The target is the glucose-specific phosphotransferase enzyme IIA component from Megamonas, part of the phosphoryl relay that bacteria use to take up sugar.

Target sequence: MGLFSKLFSSGEKNFVSPMTGKVIAMENVPDPAFAQKMMGEGCGIDLSDGTIVAPFDAEVTAAYPTGHAFGLKSEEDGTEILIHIGIDTVDLEGEGFDTNIRKGDKVKQGDVLVVVDLDIVRQAGKSLVSPIAFTGNEKVEVFKIGQNVIAGEKGLLNYE

The binder is a helical minibinder of 85 residues.

Starting sequence: SEEEKKKIIKRLNELLEEIEKFLDKMGPDLEQLKKLEEMMMEFLKEFRKHFPIMNKEESNKLFEKKAPIKERYEKIYEKVKKKLQ

Here is the predicted structure of the unmutated complex.
């Protein structure tokens, strides 16, 4: 039944894009820790809208007073990810990041994690390429590289 | 805080130093390669956990120190791989 059961199942994880923008291959994220997959597999999104949402039902395992990054653990399968908004955006010390999410919070797929003022990030000279890293060393297949996605959109990636 | 961040960066550097010392004395055998991989995994877990609080300069310095370690690991990995064939 193994091979045939794959024919009758989606095999697709319940994951929606947390961000709106152009999909960037991880190796092209402008930070070597992400680009060389030191943080795990995944992709970047070059933000065109500042609303960042939860990609699946999750517990928040990390949230920073600055609001520039979120650690999430999937309630479905325990998968852990880091959503990092822009590059070197910790330096903004929270300016332009509006969040009430704290470590330990439970979020539903599509819940807003943070609203980002993209002009503040650009004016500070920071990249808006925002990595999504699977920190448990999952294998990740990324679709739509070079295309635009919208927060909440299905079909960005699958993982195992 | 800046003091907590300094302690974290110090710990990350100490882990890299331990890896360097192990690399200096290890031979190309499977048991020592597995120990090296465990040490590198420990560093990686700590780095991933604390990466978002580091600025570019701080994270780049750690990355630059790790790069030679990665090169040495890859050479040893290939030597061990050949011995197992």
């Amino acid at each position: 039944m193994g091979l045939f059961s794959k024919l009758f199942s989606s095999g697709e994880k319940n994951f929606v894009s947390p961000m709106t923008g152009k999909v960037i291959a991880m190796e092209n994220v402008p930070d070597p820790a992400f680009a060389q997959k030191m943080m795990g597999e995944g992709c970047g999104i070059d933000l065109s809208d500042g609303t960042i949402v939860a990609p699946f039902d999750a517990e928040v395992t990390a949230a920073y007073p600055t609001g520039h990054a979120f650690g999430l653990k999937s309630e479905e399968d325990g998968t852990e990810i880091l959503i990092h908004i822009g590059i070197d955006t910790v330096d903004l010390e929270g300016e332009g990041f509006d969040t009430n999410i704290r470590k330990g919070d439970k979020v539903k797929q599509g819940d807003v994690l943070v609203v980002v003022d993209l002009d503040i990030v650009r004016q500070a000279g920071k990249s808006l390429v925002s990595p999504i890293a699977f920190t448990g060393n999952e294998k990740v297949e990324v679709f739509k590289i070079g295309q635009n996605v919208i927060a909440g959109e299905k079909g960005l990636l699958n993982y195992e | 805080s800046e003091e907590e961040k300094k302690k974290i960066i110090k710990r990350l550097n100490e882990l890299l130093e331990e890896i360097e010392k192990f690399l200096d004395k290890m031979g190309p055998d499977l048991e020592q390669l597995k120990k090296l991989e465990e040490m590198m995994m420990e560093f990686l877990k700590e780095f991933r956990k604390h990466f978002p609080i580091m600025n570019k300069e701080e994270s780049n310095k750690l990355f630059e120190k790790k790069a030679p370690i990665k090169e040495r690991y890859e050479k040893i990995y290939e030597k061990v791989k050949k011995k197992l064939q």

The site on the target is built mostly from loops and helical segments, with some strand residues. It offers nonpolar side chains (P32, A33, F34, M38, M39, A69, L82), the rings of Y64, H68 and H84, and polar groups such as D31, D88, T135 and N137. The binder faces it with its second and third helices.

All structures and effects on binding here are a computational model's estimates, and none has been measured. Each variant is made from, and compared with, the best design so far, called the reference.

## Variant 1: K56T

Binder K56, in helix 3, lies against target D88, and the edit shortens it to threonine. The predicted effect of K56T is strongly affinity-reducing. The model finds no reliable placement for the variant, so its contacts are unknown. A long, positive side chain plausibly suits the acidic D88 better than a short, neutral one. The starting design remains the reference.

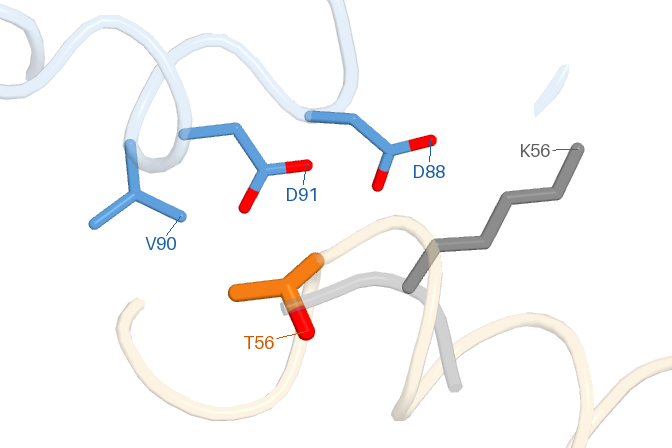
K56T laid onto the reference pose near target D88, V90 and D91, with the old side chain gray, the new one orange and target residues blue. Throughout, dashed lines are the polar contacts of just the one model drawn; only those that persist from model to model count as bonds in the text.

## Variant 2: P52E

Binder P52, in helix 2, nestles against target Y64, A69 and L82, while its backbone hydrogen-bonds to H68. Per the model, binding after P52E moves sharply downward, and proline stays. No dependable pose emerges. Glutamate probably pays heavily for bringing a charge into these largely nonpolar surroundings.

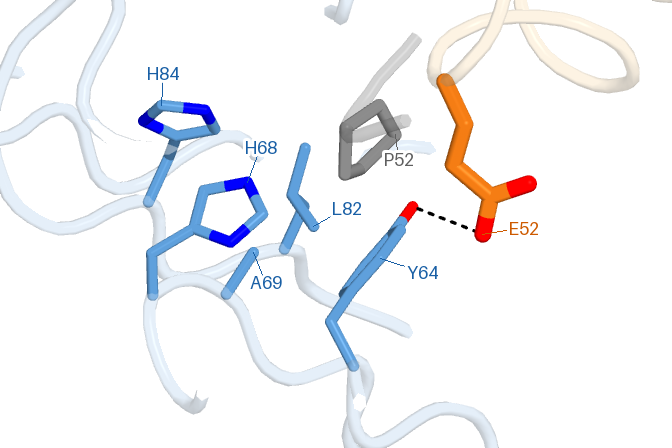
P52E among target Y64, H68, A69, L82 and H84.

## Variant 3: F51Y

Binder F51, in helix 2, touches target A33, F34, M39 and H84, and the edit adds a hydroxyl to its ring. The bottom line on F51Y is improved predicted binding, and it becomes the reference.

Y51 keeps A33, F34 and M39, leaves H84, and both touches and hydrogen-bonds to target D31. Elsewhere, binder P52 gains target H84 and binder F43 loses target M38. The benefit may come from reaching a polar partner while preserving most of the nonpolar packing.

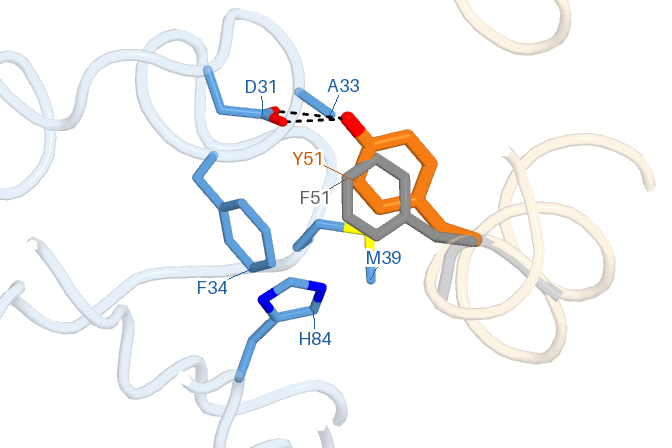
F51Y with target D31, A33, F34, M39 and H84.

## Variant 4: F47V

Binder F47, in helix 2, spans target A33, M38 and M39. In silico, the F47V variant's affinity declines relative to the reference, and the edit is dropped. Valine reaches only M38, which suggests that it is too small to cover this hydrophobic patch.

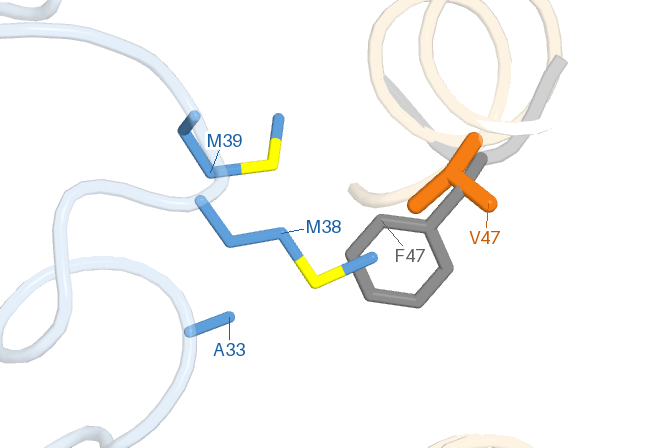
F47V beside target A33, M38 and M39.

## Variant 5: R48N

Binder R48, in helix 2, hydrogen-bonds to target N137 and to the backbone of M38 and T135, and rests on M39. R48N is predicted to be strongly affinity-reducing, so arginine stays. The variant cannot be placed with confidence. Asparagine can donate hydrogen bonds, but presumably lacks the length to bridge these partners.

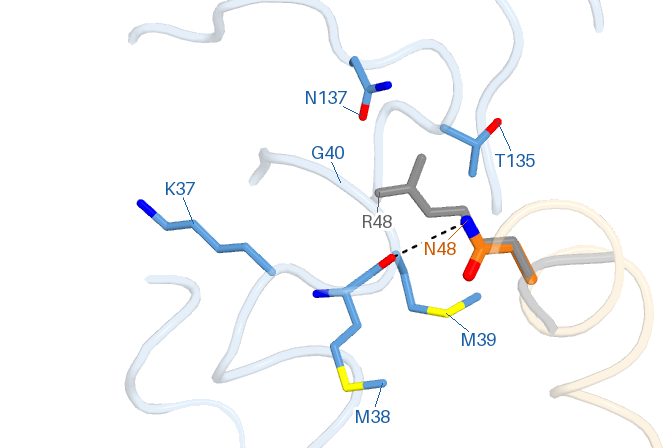
R48N with target M38, M39, T135 and N137.

## Variant 6: Y51M

Methionine replaces binder Y51, which bonds to target D31 and contacts A33, F34 and M39. Modelled binding after Y51M moves neither clearly up nor down, and the reference keeps tyrosine.

M51 touches only F34 and M39, but binder F43, N55 and K56 gain contacts with target M38, D88 and D31, respectively. The hydrogen bond to D31 thus appears dispensable: a long, flexible hydrophobic side chain, with adjustments elsewhere, may compensate for it.

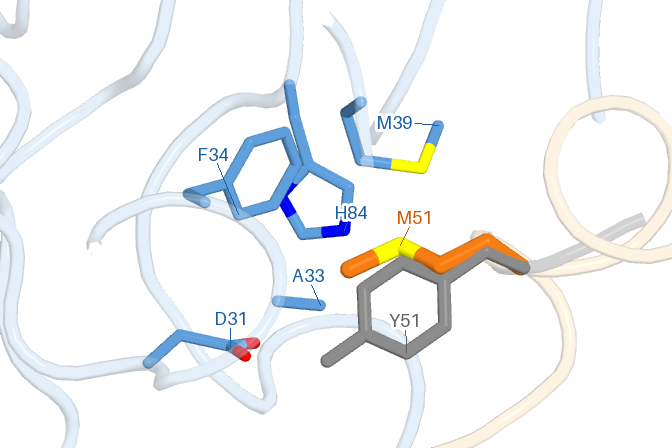
Y51M with target D31, A33, F34, M39 and H84.

## Variant 7: F47W

This edit enlarges the ring of binder F47, which sits on target A33, M38 and M39. The computed verdict on F47W is much poorer binding, and phenylalanine is retained. Tryptophan touches the same residues, so the contacts do not explain the loss. Its bulk may be hard to accommodate.

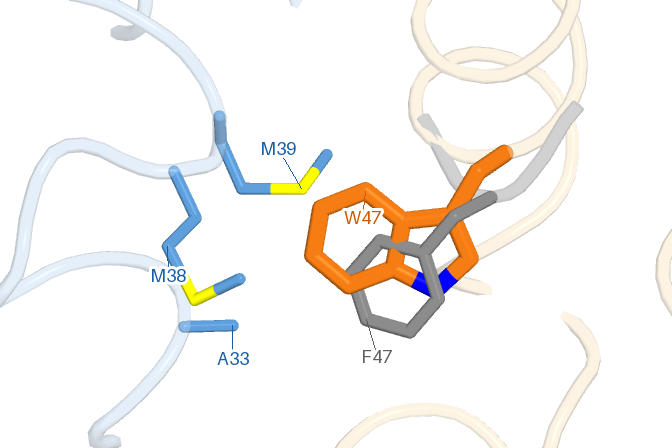
F47W beside target A33, M38 and M39.

## Variant 8: Y51T

Threonine puts a hydroxyl on a short, branched side chain where binder Y51 meets target D31, A33, F34 and M39. In silico, the Y51T variant's affinity falls far below that of the reference, which stands. No trustworthy pose results. Threonine probably cannot reach the F34 and M39 surface that tyrosine and methionine both cover.

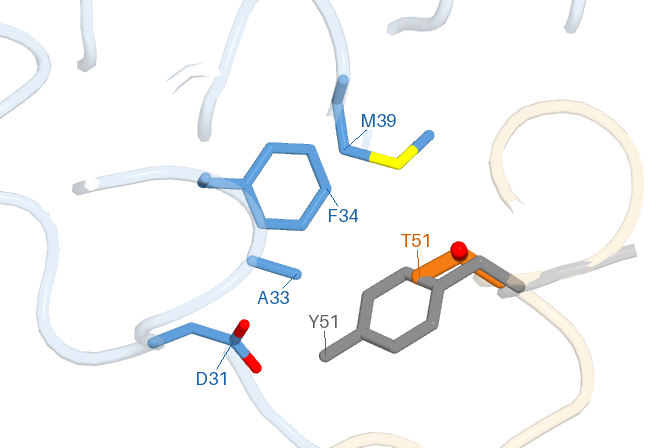
Y51T with target D31, A33, F34 and M39.

## Variant 9: P52V

In the reference, binder P52 contacts target Y64, A69, L82 and H84, with its backbone bonded to H68. The model marks P52V as strongly affinity-reducing, and it is set aside.

Valine keeps Y64, L82 and the backbone bond but loses A69 and H84. Binder Y51 also parts from target F34, and binder K66 from target M38. Proline's compact ring may therefore help seat other parts of the interface.

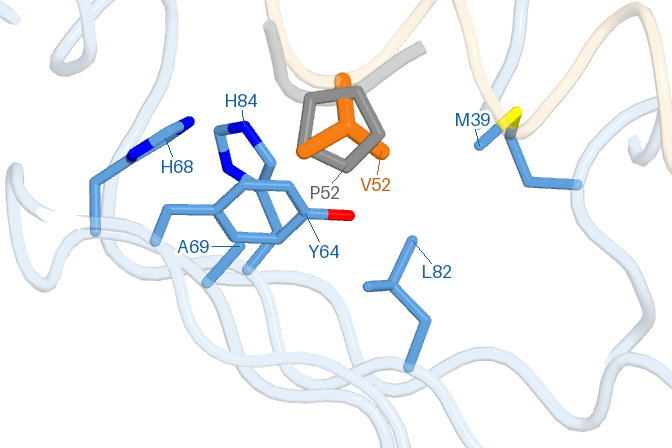
P52V among target M39, Y64, H68, A69, L82 and H84.

## Variant 10: R48A

Alanine removes the group through which binder R48 bonds to target M38, T135 and N137. Per the model, binding after R48A moves downward, and the reference is unchanged.

A48 touches target M39 and T135 without hydrogen bonds. Binder M41 settles against target N137, and binder Y51 trades target A33 for H84. The penalty is milder than with asparagine, perhaps because a methyl group leaves no polar atoms in need of partners.

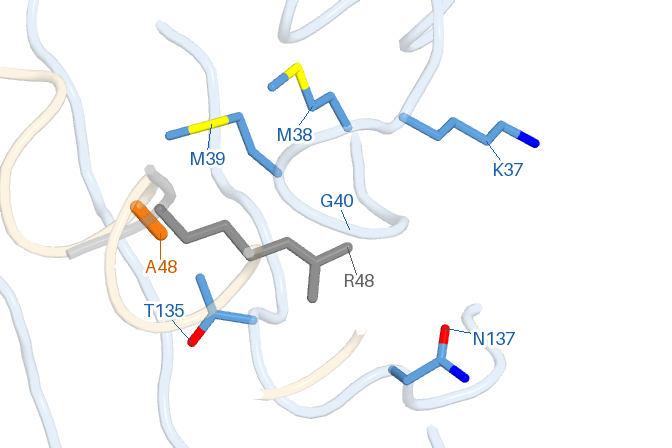
R48A with target M38, M39, T135 and N137.

## Variant 11: R48Y

Here an aromatic ring replaces binder R48, which lies over target M39 and links M38, T135 and N137. The bottom line on R48Y is far poorer predicted binding, so it is not kept. The binding geometry is uncertain. A rigid phenol seems unable to follow arginine's path or reproduce its fan of hydrogen-bond donors.

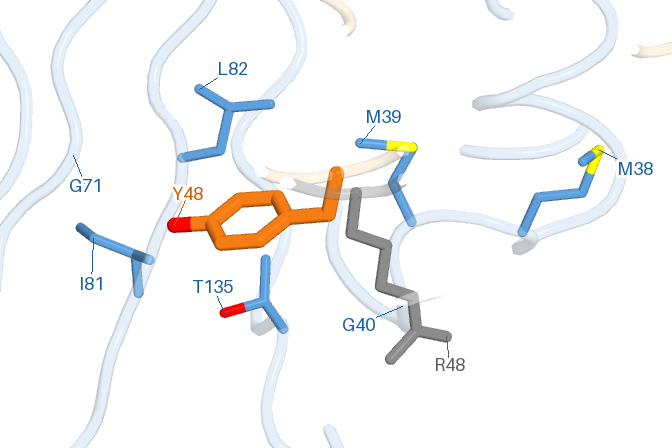
R48Y near target M38, M39, G40, L82 and T135.

## Variant 12: P52I

Isoleucine brings more hydrocarbon to binder position 52, where proline meets target Y64, H68, A69, L82 and H84. The P52I variant's computed affinity declines steeply from the reference, and proline remains.

I52 holds Y64, L82 and the backbone bond to H68, and adds target M39, but gives up A69 and H84. As with valine, binder Y51 and K66 lose target F34 and M38, respectively. Shape and backbone geometry seem to matter more here than hydrophobicity alone.

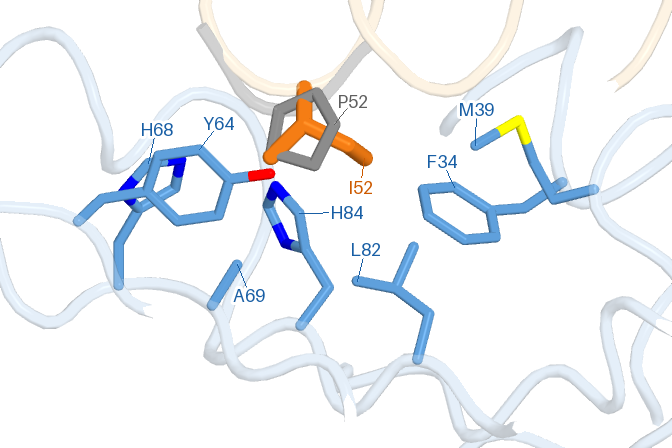
P52I among target F34, M39, Y64, H68, A69, L82 and H84.

## Variant 13: R48E

This edit reverses the charge of binder R48, the hydrogen-bond partner of target M38, T135 and N137. R48E is classed as strongly affinity-reducing in the prediction and is discarded. The model settles on no convincing complex. Glutamate cannot ordinarily donate hydrogen bonds, so it is likely a poor match for backbone carbonyl oxygens.

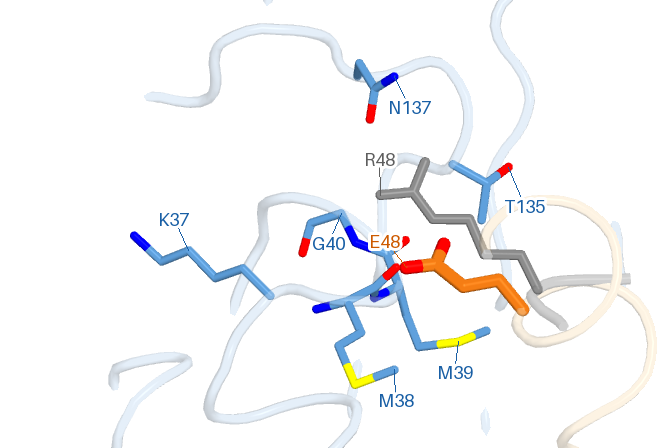
R48E laid onto the reference pose near target M38, M39, T135 and N137.

## Variant 14: M41E

Binder M41, in helix 2, only grazes target N137. Modelled binding after M41E moves upward, and the reference becomes M41E/F51Y.

E41 forms a hydrogen bond with N137, while binder F43 regains target M38 and binder Y51 gains target H84. A carboxylate is a natural acceptor for an asparagine amide, and the gain plausibly comes from turning a marginal contact into a specific one.

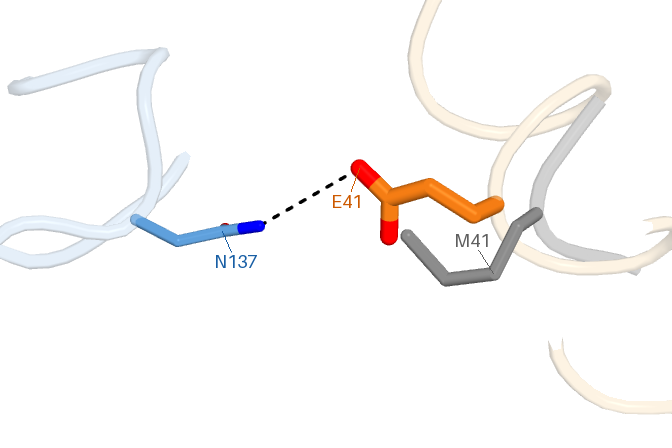
M41E beside target N137.

## Variant 15: F63K

Binder F63, in helix 3, leans on target P32, A33 and M38 in the reference. The computed verdict on F63K is much poorer binding, and the edit is not carried forward. The pose is too uncertain to read contacts from. Lysine's charge probably finds no compensation on this nonpolar surface.

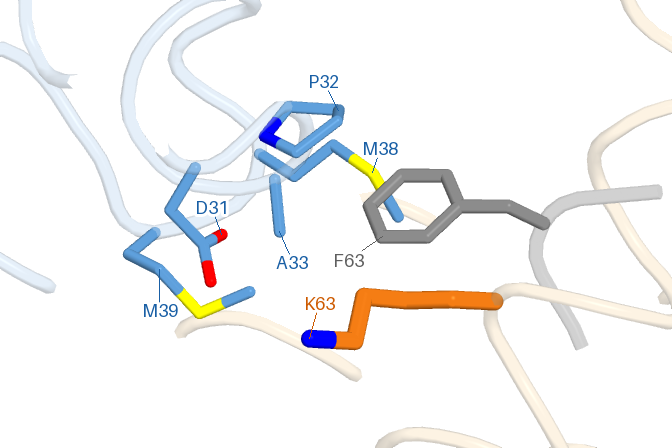
F63K near target D31, P32, A33, M38 and M39.

## Variant 16: F63V

Valine offers a smaller, aliphatic side chain where binder F63 meets target P32, A33 and M38. In silico, the F63V variant's affinity improves greatly, making M41E/F51Y/F63V the reference.

V63 touches the same residues, and binder K56 loses a salt bridge that it made to target D88 in the previous reference, so the contacts do not account for the gain. One possibility is that valine covers the patch with less crowding.

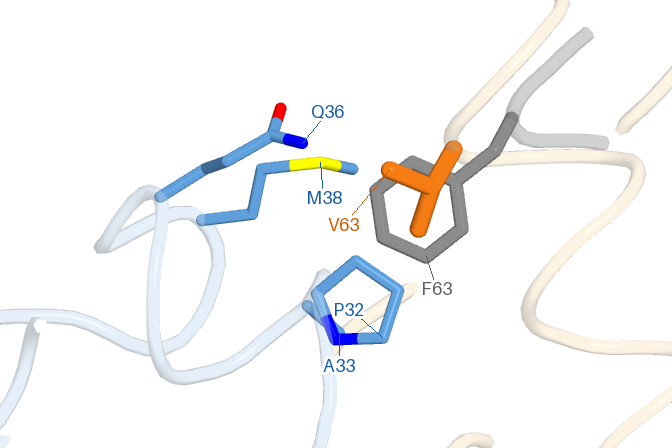
F63V with target P32, A33, Q36 and M38.

## Variant 17: P52N

Binder P52 now rests on target Y64, A69 and L82, still with its backbone bond to H68. The predicted effect of P52N is strongly affinity-reducing, and the reference holds.

N52 contacts only Y64, to which it hydrogen-bonds. Binder I53 loses target Y64 and binder Y51 loses target H84, although binder K56 recovers its salt bridge to target D88. The new polar interactions apparently cannot repay the lost packing and backbone bond.

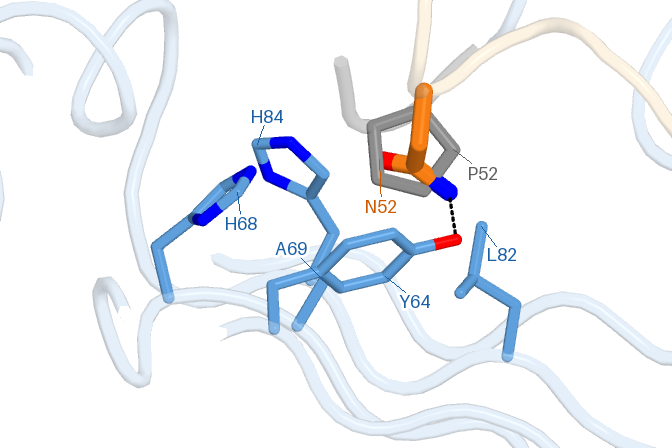
P52N among target Y64, H68, A69, L82 and H84.

## Variant 18: P52I

Isoleucine again replaces binder P52 against target Y64, H68, A69 and L82, this time with E41 and V63 in the binder. Per the model, binding after P52I moves far downward, and proline is kept.

I52 touches Y64 and A69 but loses L82 and the bond to H68. Binder Y51 leaves target H84, while the salt bridge from binder K56 to target D88 returns. A large penalty in both backgrounds suggests that the preference for proline is a matter of local fit.

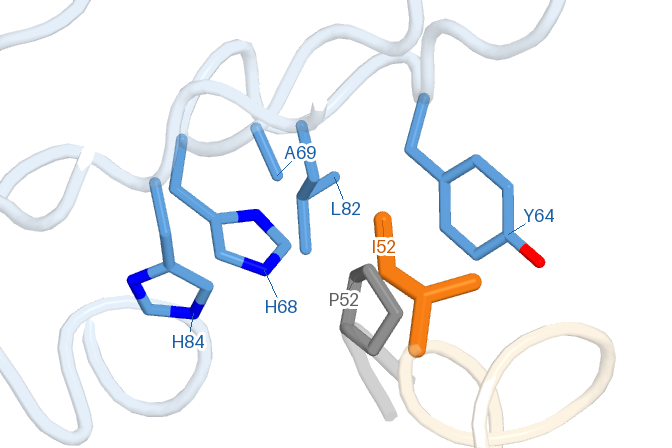
P52I among target Y64, H68, A69, L82 and H84.

## What the target asks of a binder

The best design of the series is M41E/F51Y/F63V. Its predicted binding is far better than that of the start, and its interface is modelled with confidence.

Final sequence: SEEEKKKIIKRLNELLEEIEKFLDKMGPDLEQLKKLEEMMEEFLKEFRKHYPIMNKEESNKLVEKKAPIKERYEKIYEKVKKKLQ

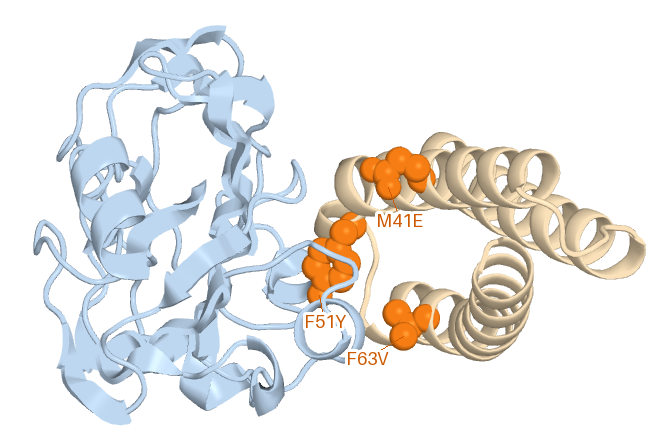
The final complex, with the target pale blue, the binder pale orange and the side chains changed by M41E/F51Y/F63V as orange spheres.

The predictions favor closely sized nonpolar side chains over target P32, A33, F34, M38 and M39. At binder position 47, phenylalanine does better than either valine or tryptophan, whereas at 63 valine is much preferred to phenylalanine. Position 51 calls for reach and hydrophobic surface, with tyrosine ahead of phenylalanine and methionine about level with tyrosine. Against target Y64, A69 and L82, binder P52 outperforms every replacement tried.

Around this packing, the predictions favor specific polar partners: binder R48 for target N137 and the backbone of M38 and T135, binder E41 for target N137, and binder K56 beside target D88, where the final design has a backbone hydrogen bond and no salt bridge. Binder L44, I53, N60 and K66 complete the interface, but their preferences are untested.

The changes to the binder that the predictions disfavor are replacing P52 or R48, shortening position 51 or 56 to threonine, shrinking or enlarging F47, and placing lysine's charge on the nonpolar patch at position 63.